User: The target is a RidA family protein from the Burkholderia cepacia complex.

Target sequence: MGYARGKRVGNHVFIAGCVASDGSAEVIGSNAYDQTRFIIDKIERYLNELGAELDDVVSTTTHLTGFDHFDGYCRAFSERFGEIRPVNTTVAVASLVDPGHFVEITAIAIVDD

Starting binder sequence: MLEELKEKFRKNPSPRSFNYAVGRIQSYAEENGLSEEELFEMLYEMAEVAKETGVIEEVYEKYKKKGGEINKSIAEFLEELMQ

Co-folded model of the target and the binder:
């Protein structure tokens, strides 16, 4: 598909939806907590490569494959975003593209000049 | 690759320049299937450049607050080099 994992336009940084995958067919993490920790590290890496950092994140959207994953997701999210406090939408979806993934997160950051 | 990142950082040493190098190193390690040990060796080399260029304290103050296992390790490298 023709999409970028991250894109910067001026001071605005857009991170495509990330799941807990390192490019293999293997899912990293057996629960939503571990998957979310991996995902946020991945988002931070892409932000850093575009001259941003996690503190610059203003908006996140989370897709879960079911709300039984909600508590684990929330714990991991709060560990990294608890002080940053981006706006967020969290919804349950029928499925994600890759099998075995419970969580997908996309992010938007705004960087001061 | 690593030497180019070091030189880019030396030209404009700052916490954001350091973040860029960290991100690029992590992406390189994933793309090339490097071990965790190999990744941390490269991150430690970047921490040495932060000391060399005189911004290590500023970088450390940002990293000790970041959270995440890789960032905690980086903070430890920076702290060790400040000793």
């Amino acid at each position: 598909m023709g999409y970028a994992r991250g894109k910067r336009v001026g001071n605005h940084v857009f991170i495509a939806g990330c799941v807990a995958s390192d490019g293999s067919a293997e899912v990293i993490g057996s629960n939503a907590y571990d998957q979310t920790r991996f995902i946020i590290d991945k988002i931070e890496r892409y932000l850093n490569e575009l001259g941003a950092e996690l503190d610059d994140v203003v908006s996140t959207t989370t897709h879960l494959t079911g709300f039984d994953h909600f508590d684990g997701y929330c714990r991991a999210f709060s560990e990294r975003f608890g002080e940053i406090r981006p706006v967020n939408t969290t919804v349950a979806v029928a499925s994600l593209v890759d099998p075995g993934h419970f969580v997908e997160i996309t992010a938007i950051a705004i960087v001061d000049d | 690759m690593l030497e180019e990142l070091k030189e880019k950082f030396r030209k404009n040493p700052s916490p954001r320049s350091f973040n860029y190098a960290v991100g690029r190193i992590q992406s390189y390690a994933e793309e090339n299937g490097l071990s965790e040990e190999e990744l941390f060796e490269m991150l430690y080399e970047m921490a040495e450049v932060a000391k060399e260029t005189g911004v290590i304290e500023e970088v450390y103050e940002k990293y000790k607050k970041k959270g995440g296992e890789i960032n905690k390790s980086i903070a430890e490298f920076l702290e060790e080099l400040m000793q």

Advisor: Every structure and effect described here comes from comparing computed models, not from measurement.

User: In the first trial, is complex formation favoured or disfavoured by E69Y?

Advisor: Disfavoured, according to the prediction. Glu69, in the binder's fifth helix, forms a salt bridge with target Arg37, whereas tyrosine finds no lasting partner. Binder Lys66 also loses its backbone hydrogen bond to target Arg80. A neutral ring probably cannot replace the charge pairing.

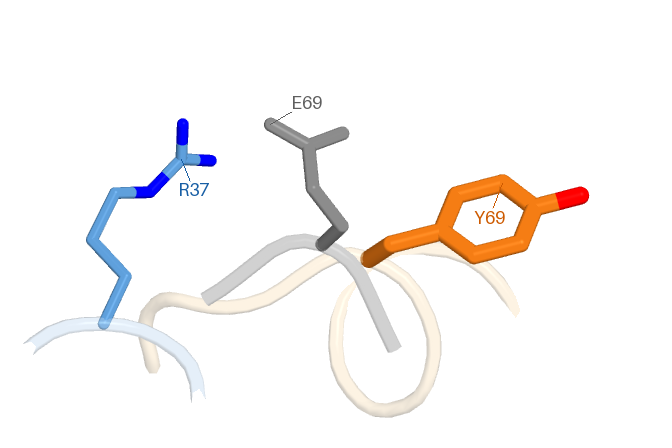
E69Y beside target Arg37, with the old side chain gray, the new one orange and target residues blue. Each close-up shows one of several predicted models, with close polar atoms joined by dashes; the text follows the consensus of the predictions, so the two can differ.

User: Suppose someone swaps in N71D. Is that an upgrade for binding?

Advisor: No, a predicted downgrade. Asn71, also in the fifth helix, hydrogen bonds to target Glu44. Aspartate has a similar shape but puts a negative charge beside that glutamate. The repulsion seems to outweigh two new salt bridges, from Asp71 to target Arg80 and from binder Lys66 to target Glu44.

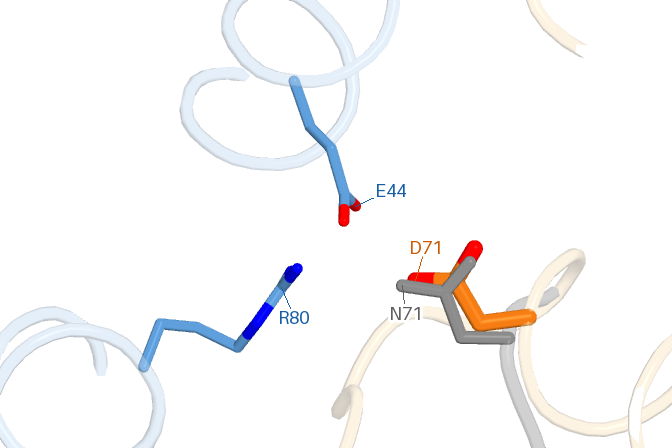
N71D with target Glu44 and Arg80.

User: What do Y20S and Q26D together do to affinity?

Advisor: They sharply reduce predicted affinity. Both sit in the binder's second helix, where Tyr20 rests against target Glu49 and Gln26 against target Arg45. The variant has no reliable placement on the target. Shortening both side chains may remove needed contact surface, but their effects cannot be separated.

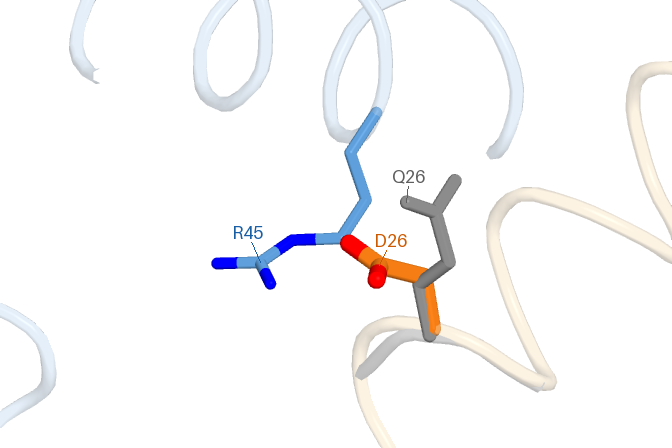
Q26D near target Arg45, with the variant overlaid on the parent's pose.

User: Is complex formation favoured by N19Q with K62V?

Advisor: Strongly disfavoured in the model. Binder Asn19, in the second helix, lies against target Asn48 and hydrogen bonds to target Glu53, which Lys62 in the binder's fourth helix only grazes. Glutamine lengthens the amide's reach and valine removes a positive charge. Either could matter, but the variant's position is too uncertain to say.

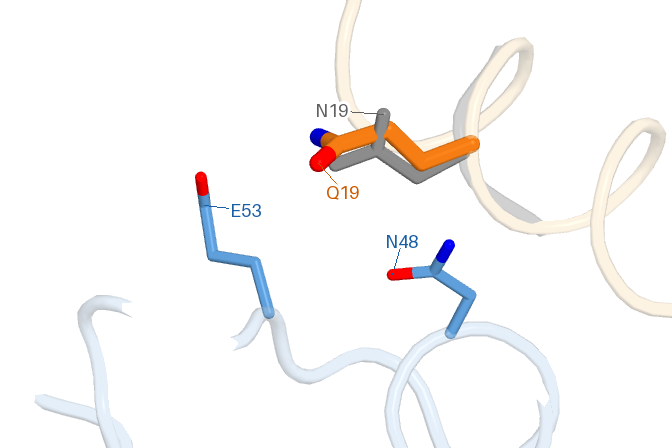
N19Q with target Asn48 and Glu53.

User: Would K62Y plus E69A be an upgrade?

Advisor: No, a large predicted downgrade, with no dependable binding arrangement. Alanine cannot make Glu69's salt bridge to target Arg37, and tyrosine removes the positive charge near target Glu53. Losing the bridge fits the E69Y result, though the change at binder position 62 may contribute too.

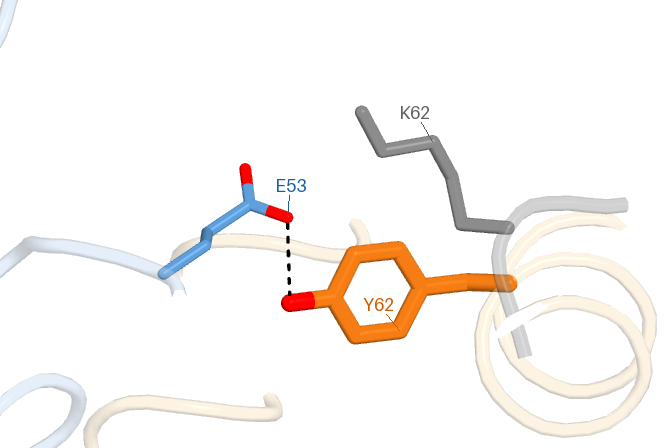
K62Y near target Glu53.

User: What happens to affinity with E30D and N71Q?

Advisor: It is predicted to fall steeply. Glu30, in the binder's second helix, touches target Asp22 and forms a salt bridge with target Arg45, while binder Asn71 bonds to target Glu44. Both mutations keep the functional group and alter its reach by one carbon. That may upset the geometry, but the model cannot place this variant with confidence.

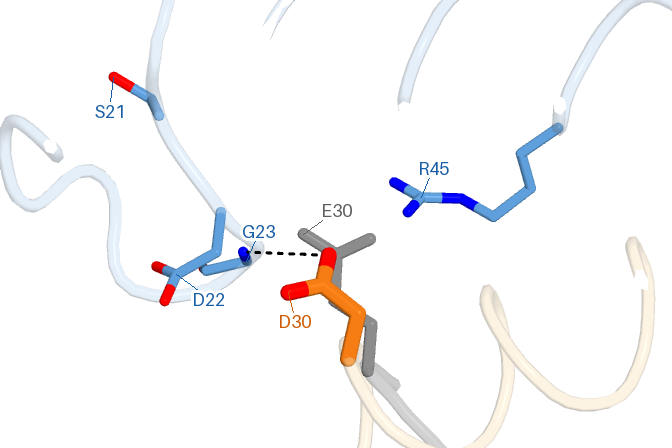
E30D with target Ser21, Asp22, Gly23 and Arg45.

User: Do Y20N and R24K favour complex formation?

Advisor: They are predicted to disfavour it. Binder Tyr20 and Arg24, a helical turn apart, both lean on target Glu49. Lysine keeps that contact, while asparagine trades it for hydrogen bonds to the backbone of target Asn48 and Glu49. Losing the ring is a plausible cause, though this trial does not isolate it.

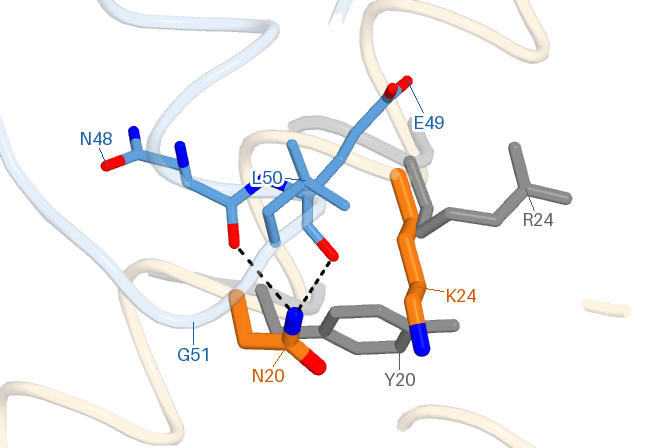
Y20N and R24K with target Asn48, Glu49, Leu50 and Gly51.

User: Suppose N19Q goes in with R24Q. Is that an upgrade?

Advisor: No, a severe downgrade in the prediction, and no trustworthy pose emerges. The pair alters the binder's hydrogen bond donor to target Glu53 and removes a positive charge beside target Glu49. Both variants carrying Gln19 fare badly, which casts suspicion on it, but each has a second mutation.

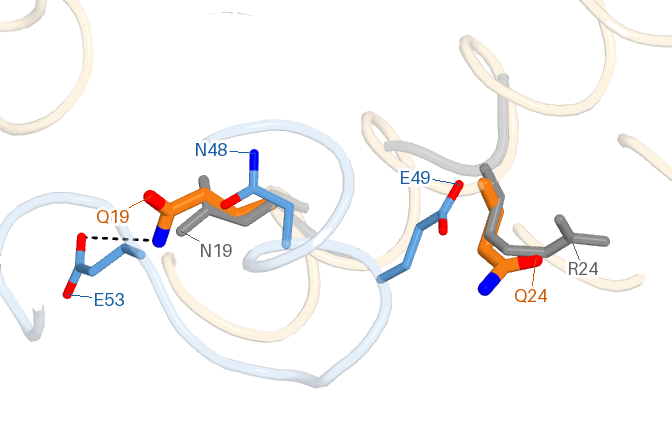
N19Q and R24Q with target Asn48, Glu49 and Glu53.

User: What do S17N and E30L do to affinity?

Advisor: They raise predicted affinity, so this variant becomes the parent sequence. Binder position 17, in the second helix, has no stable target contact before or after. Leu30 gives up the salt bridge to target Arg45 and just brushes that residue, while binder Arg16 gains contact with target Asp113. Removing an acid near target Asp22 may help, but neither mutation can be credited alone.

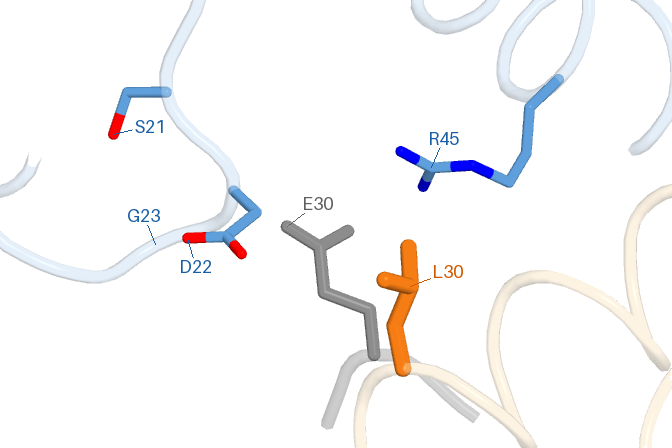
E30L with target Ser21, Asp22, Gly23 and Arg45.

User: Is complex formation favoured or disfavoured by N19Y?

Advisor: Favoured in the model, and Tyr19 joins the parent sequence. Like asparagine, it touches target Asn48 and hydrogen bonds to target Glu53, but it also lies against that glutamate. Binder Arg16 gains contact with target Val111, and binder Tyr20 forms a backbone-to-backbone hydrogen bond with target Asn48. A closer fit that preserves the bond to Glu53 may explain the gain.

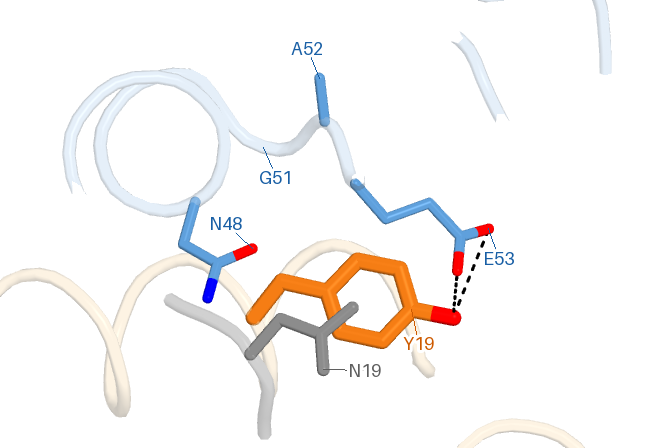
N19Y with target Asn48, Gly51, Ala52 and Glu53.

User: Would Y19S with E31K be an upgrade?

Advisor: Yes, a predicted upgrade, and both carry into the parent sequence. Ser19 still touches and hydrogen bonds to target Glu53, though it leaves target Asn48, and the contacts just gained by binder Arg16 and Tyr20 disappear. Binder Lys62 now settles against target Glu53, and binder Lys66 gains a backbone hydrogen bond to target Arg80.

Binder position 31, in the second helix, makes no persistent contact as either residue. Its charge reversal might suit this acidic surface from a distance, or the small serine might let the binder sit differently.

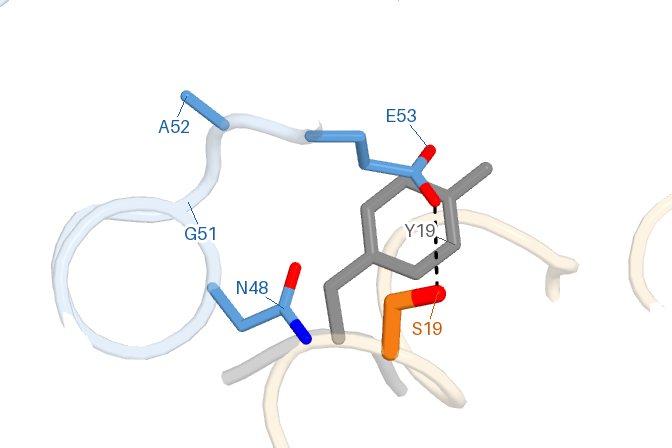
Y19S with target Asn48, Gly51, Ala52 and Glu53.

User: How does affinity respond to Y20W and K62F?

Advisor: It drops greatly in the prediction. Trp20 keeps the contact with target Glu49 and adds a hydrogen bond to its backbone. Phe62 still touches target Glu53 but cannot form the salt bridge that lysine makes in the parent sequence.

Some contacts appear elsewhere, including a hydrogen bond from binder Ser19 to target Asn48. However, binder Arg16 loses its bond to the backbone of target Gly51, and binder Lys66 its bond to target Arg80. The lost charge, the larger ring or both may shift the interface.

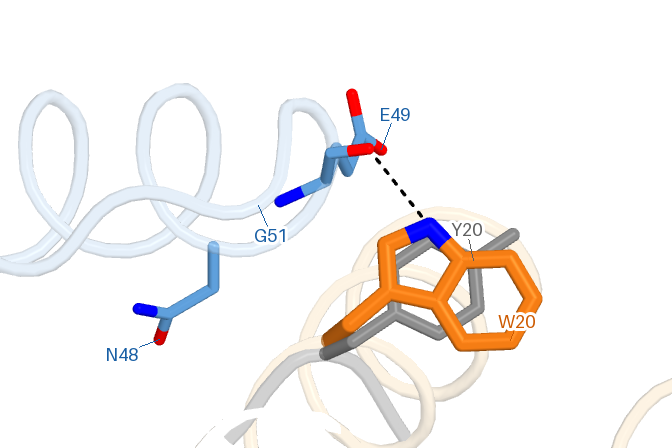
Y20W with target Asn48, Glu49 and Gly51.

User: Is complex formation favoured by R24Y together with L30G?

Advisor: It is heavily disfavoured in the model. Tyr24 only skims target Glu49, as arginine does in the parent sequence, and Gly30 loses leucine's light contact with target Asp22 and Arg45. Such small contact changes do not explain the size of the drop. Glycine may destabilise the binder's helix, and the lost positive charge could also matter.

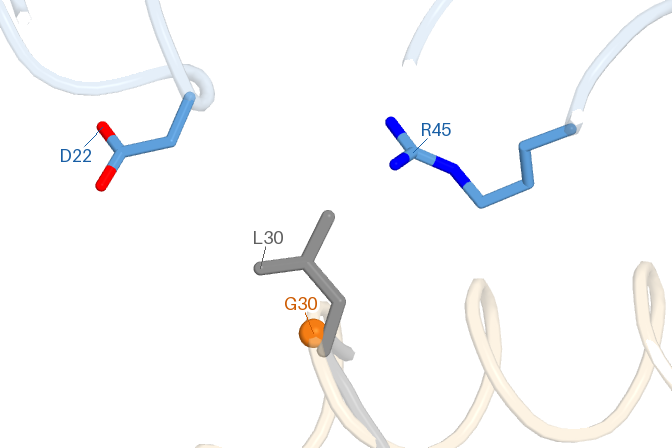
L30G with target Asp22 and Arg45.

User: Suppose someone tries R24K and L30V. Is that an upgrade?

Advisor: No, more of a wash in predicted binding, so the parent sequence stays. Lys24 keeps the charge and the faint contact with target Glu49, and Val30 rests against target Asp22. These conservative swaps appear tolerated together, which hints that Y20N was the costly partner in the earlier R24K trial, although the parent differed.

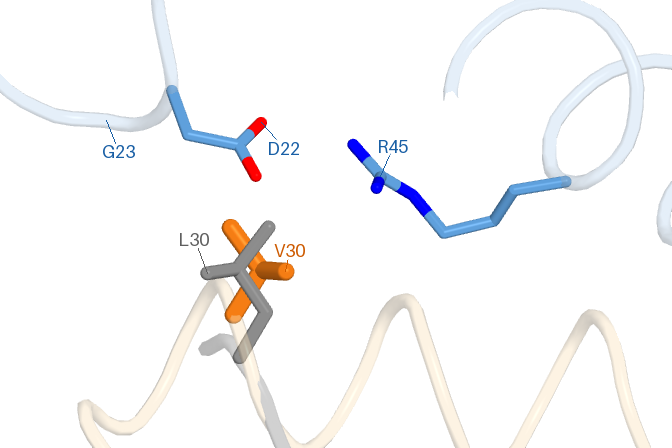
L30V with target Asp22, Gly23 and Arg45.

User: What does R16H do to affinity?

Advisor: It reduces predicted affinity by a wide margin. Arg16, in the binder's second helix, hydrogen bonds to the backbone of target Gly51 and forms salt bridges with target Asp56 and Asp113. Histidine keeps the backbone bond and nestles against Gly51, but both bridges vanish. As a lone mutation, this is good evidence that the site wants a long, positively charged side chain.

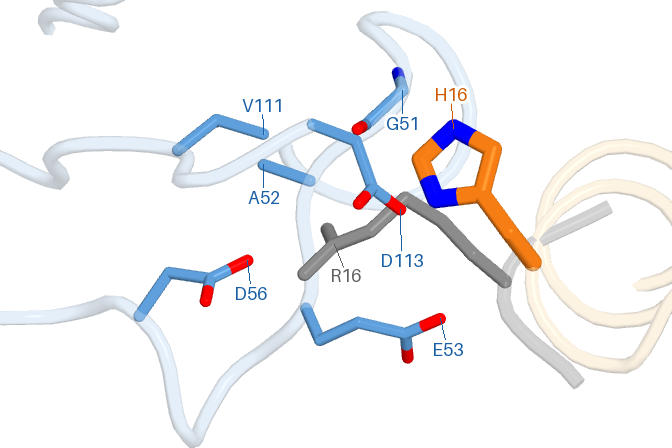
R16H with target Gly51, Ala52, Glu53, Asp56, Val111 and Asp113.

User: Do Y20H and Q26Y favour or disfavour complex formation?

Advisor: The prediction strongly disfavours them. His20 touches target Glu49 and Gly51 and hydrogen bonds to the target backbone at Asn48, Glu49 and Gly51. Tyr26 lies against target Arg45, as glutamine does, while binder Lys62 loses its packing with target Glu53. The contacts do not readily account for so large a loss, and extra hydrogen bonds are no guarantee of a better design.

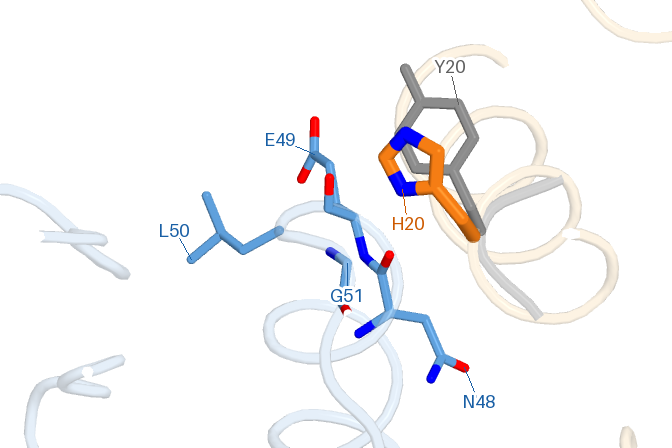
Y20H with target Asn48, Glu49, Leu50 and Gly51.

User: Would Q26H with L30R be an upgrade?

Advisor: No, a predicted downgrade. His26 keeps the contact with target Arg45. Arg30 reaches target Asp22 and forms a salt bridge, but also brings its positive charge close to target Arg45, and binder Lys62 again loses its packing with target Glu53. Repulsion may offset the new bridge, though histidine could share the blame.

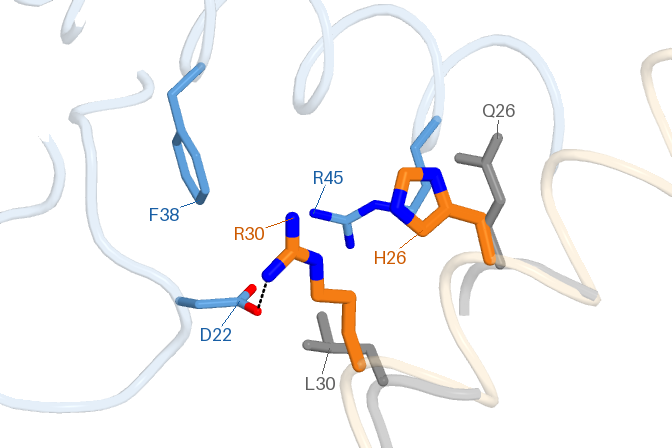
L30R and Q26H with target Asp22, Phe38 and Arg45.

User: Which design comes out best, and what does this target want from a binder?

Advisor: The best is the parent sequence reached with Y19S and E31K. It differs from the start by S17N, N19S, E30L and E31K, and its predicted binding is far better, with a confidently modelled interface.

Final sequence: MLEELKEKFRKNPSPRNFSYAVGRIQSYALKNGLSEEELFEMLYEMAEVAKETGVIEEVYEKYKKKGGEINKSIAEFLEELMQ

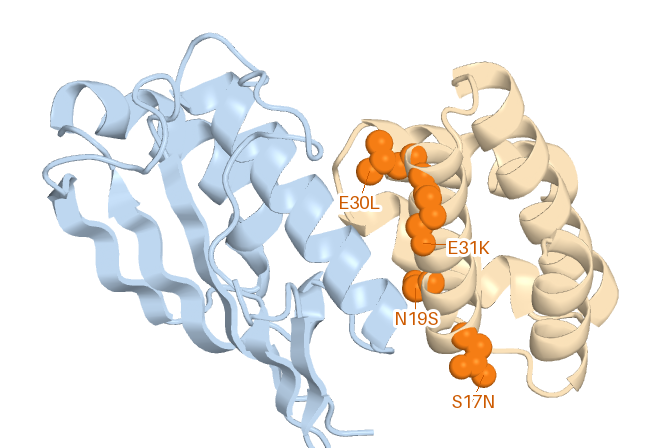
The final complex, with the target pale blue, the binder pale orange and side chains that differ from the start as orange spheres.

The predictions favour positive charges facing the target's acidic patch: binder Arg16 for Asp56 and Asp113, and binder Lys62 and Lys66 for Glu53. Binder position 19 also hydrogen bonds to that glutamate, with serine in the best design and tyrosine also working well. In the fifth helix, the models prefer an acid at binder position 69 for target Arg37 and a neutral asparagine at 71 for target Glu44.

Along the second helix, binder Tyr20 and Ser27 meet target Glu49, and binder Gln26 meets target Arg45. Every replacement of Tyr20 or Gln26 fares worse, though always alongside another mutation, and Ser27 is untested. Binder position 30, between target Asp22 and Arg45, seems best served by a nonpolar residue such as leucine or valine.

The predictions argue most directly against histidine at binder position 16, tyrosine at 69 and aspartate at 71. Less certainly, they discourage glutamine at 19, glycine or a charge at 30, and losing the lysine at 62.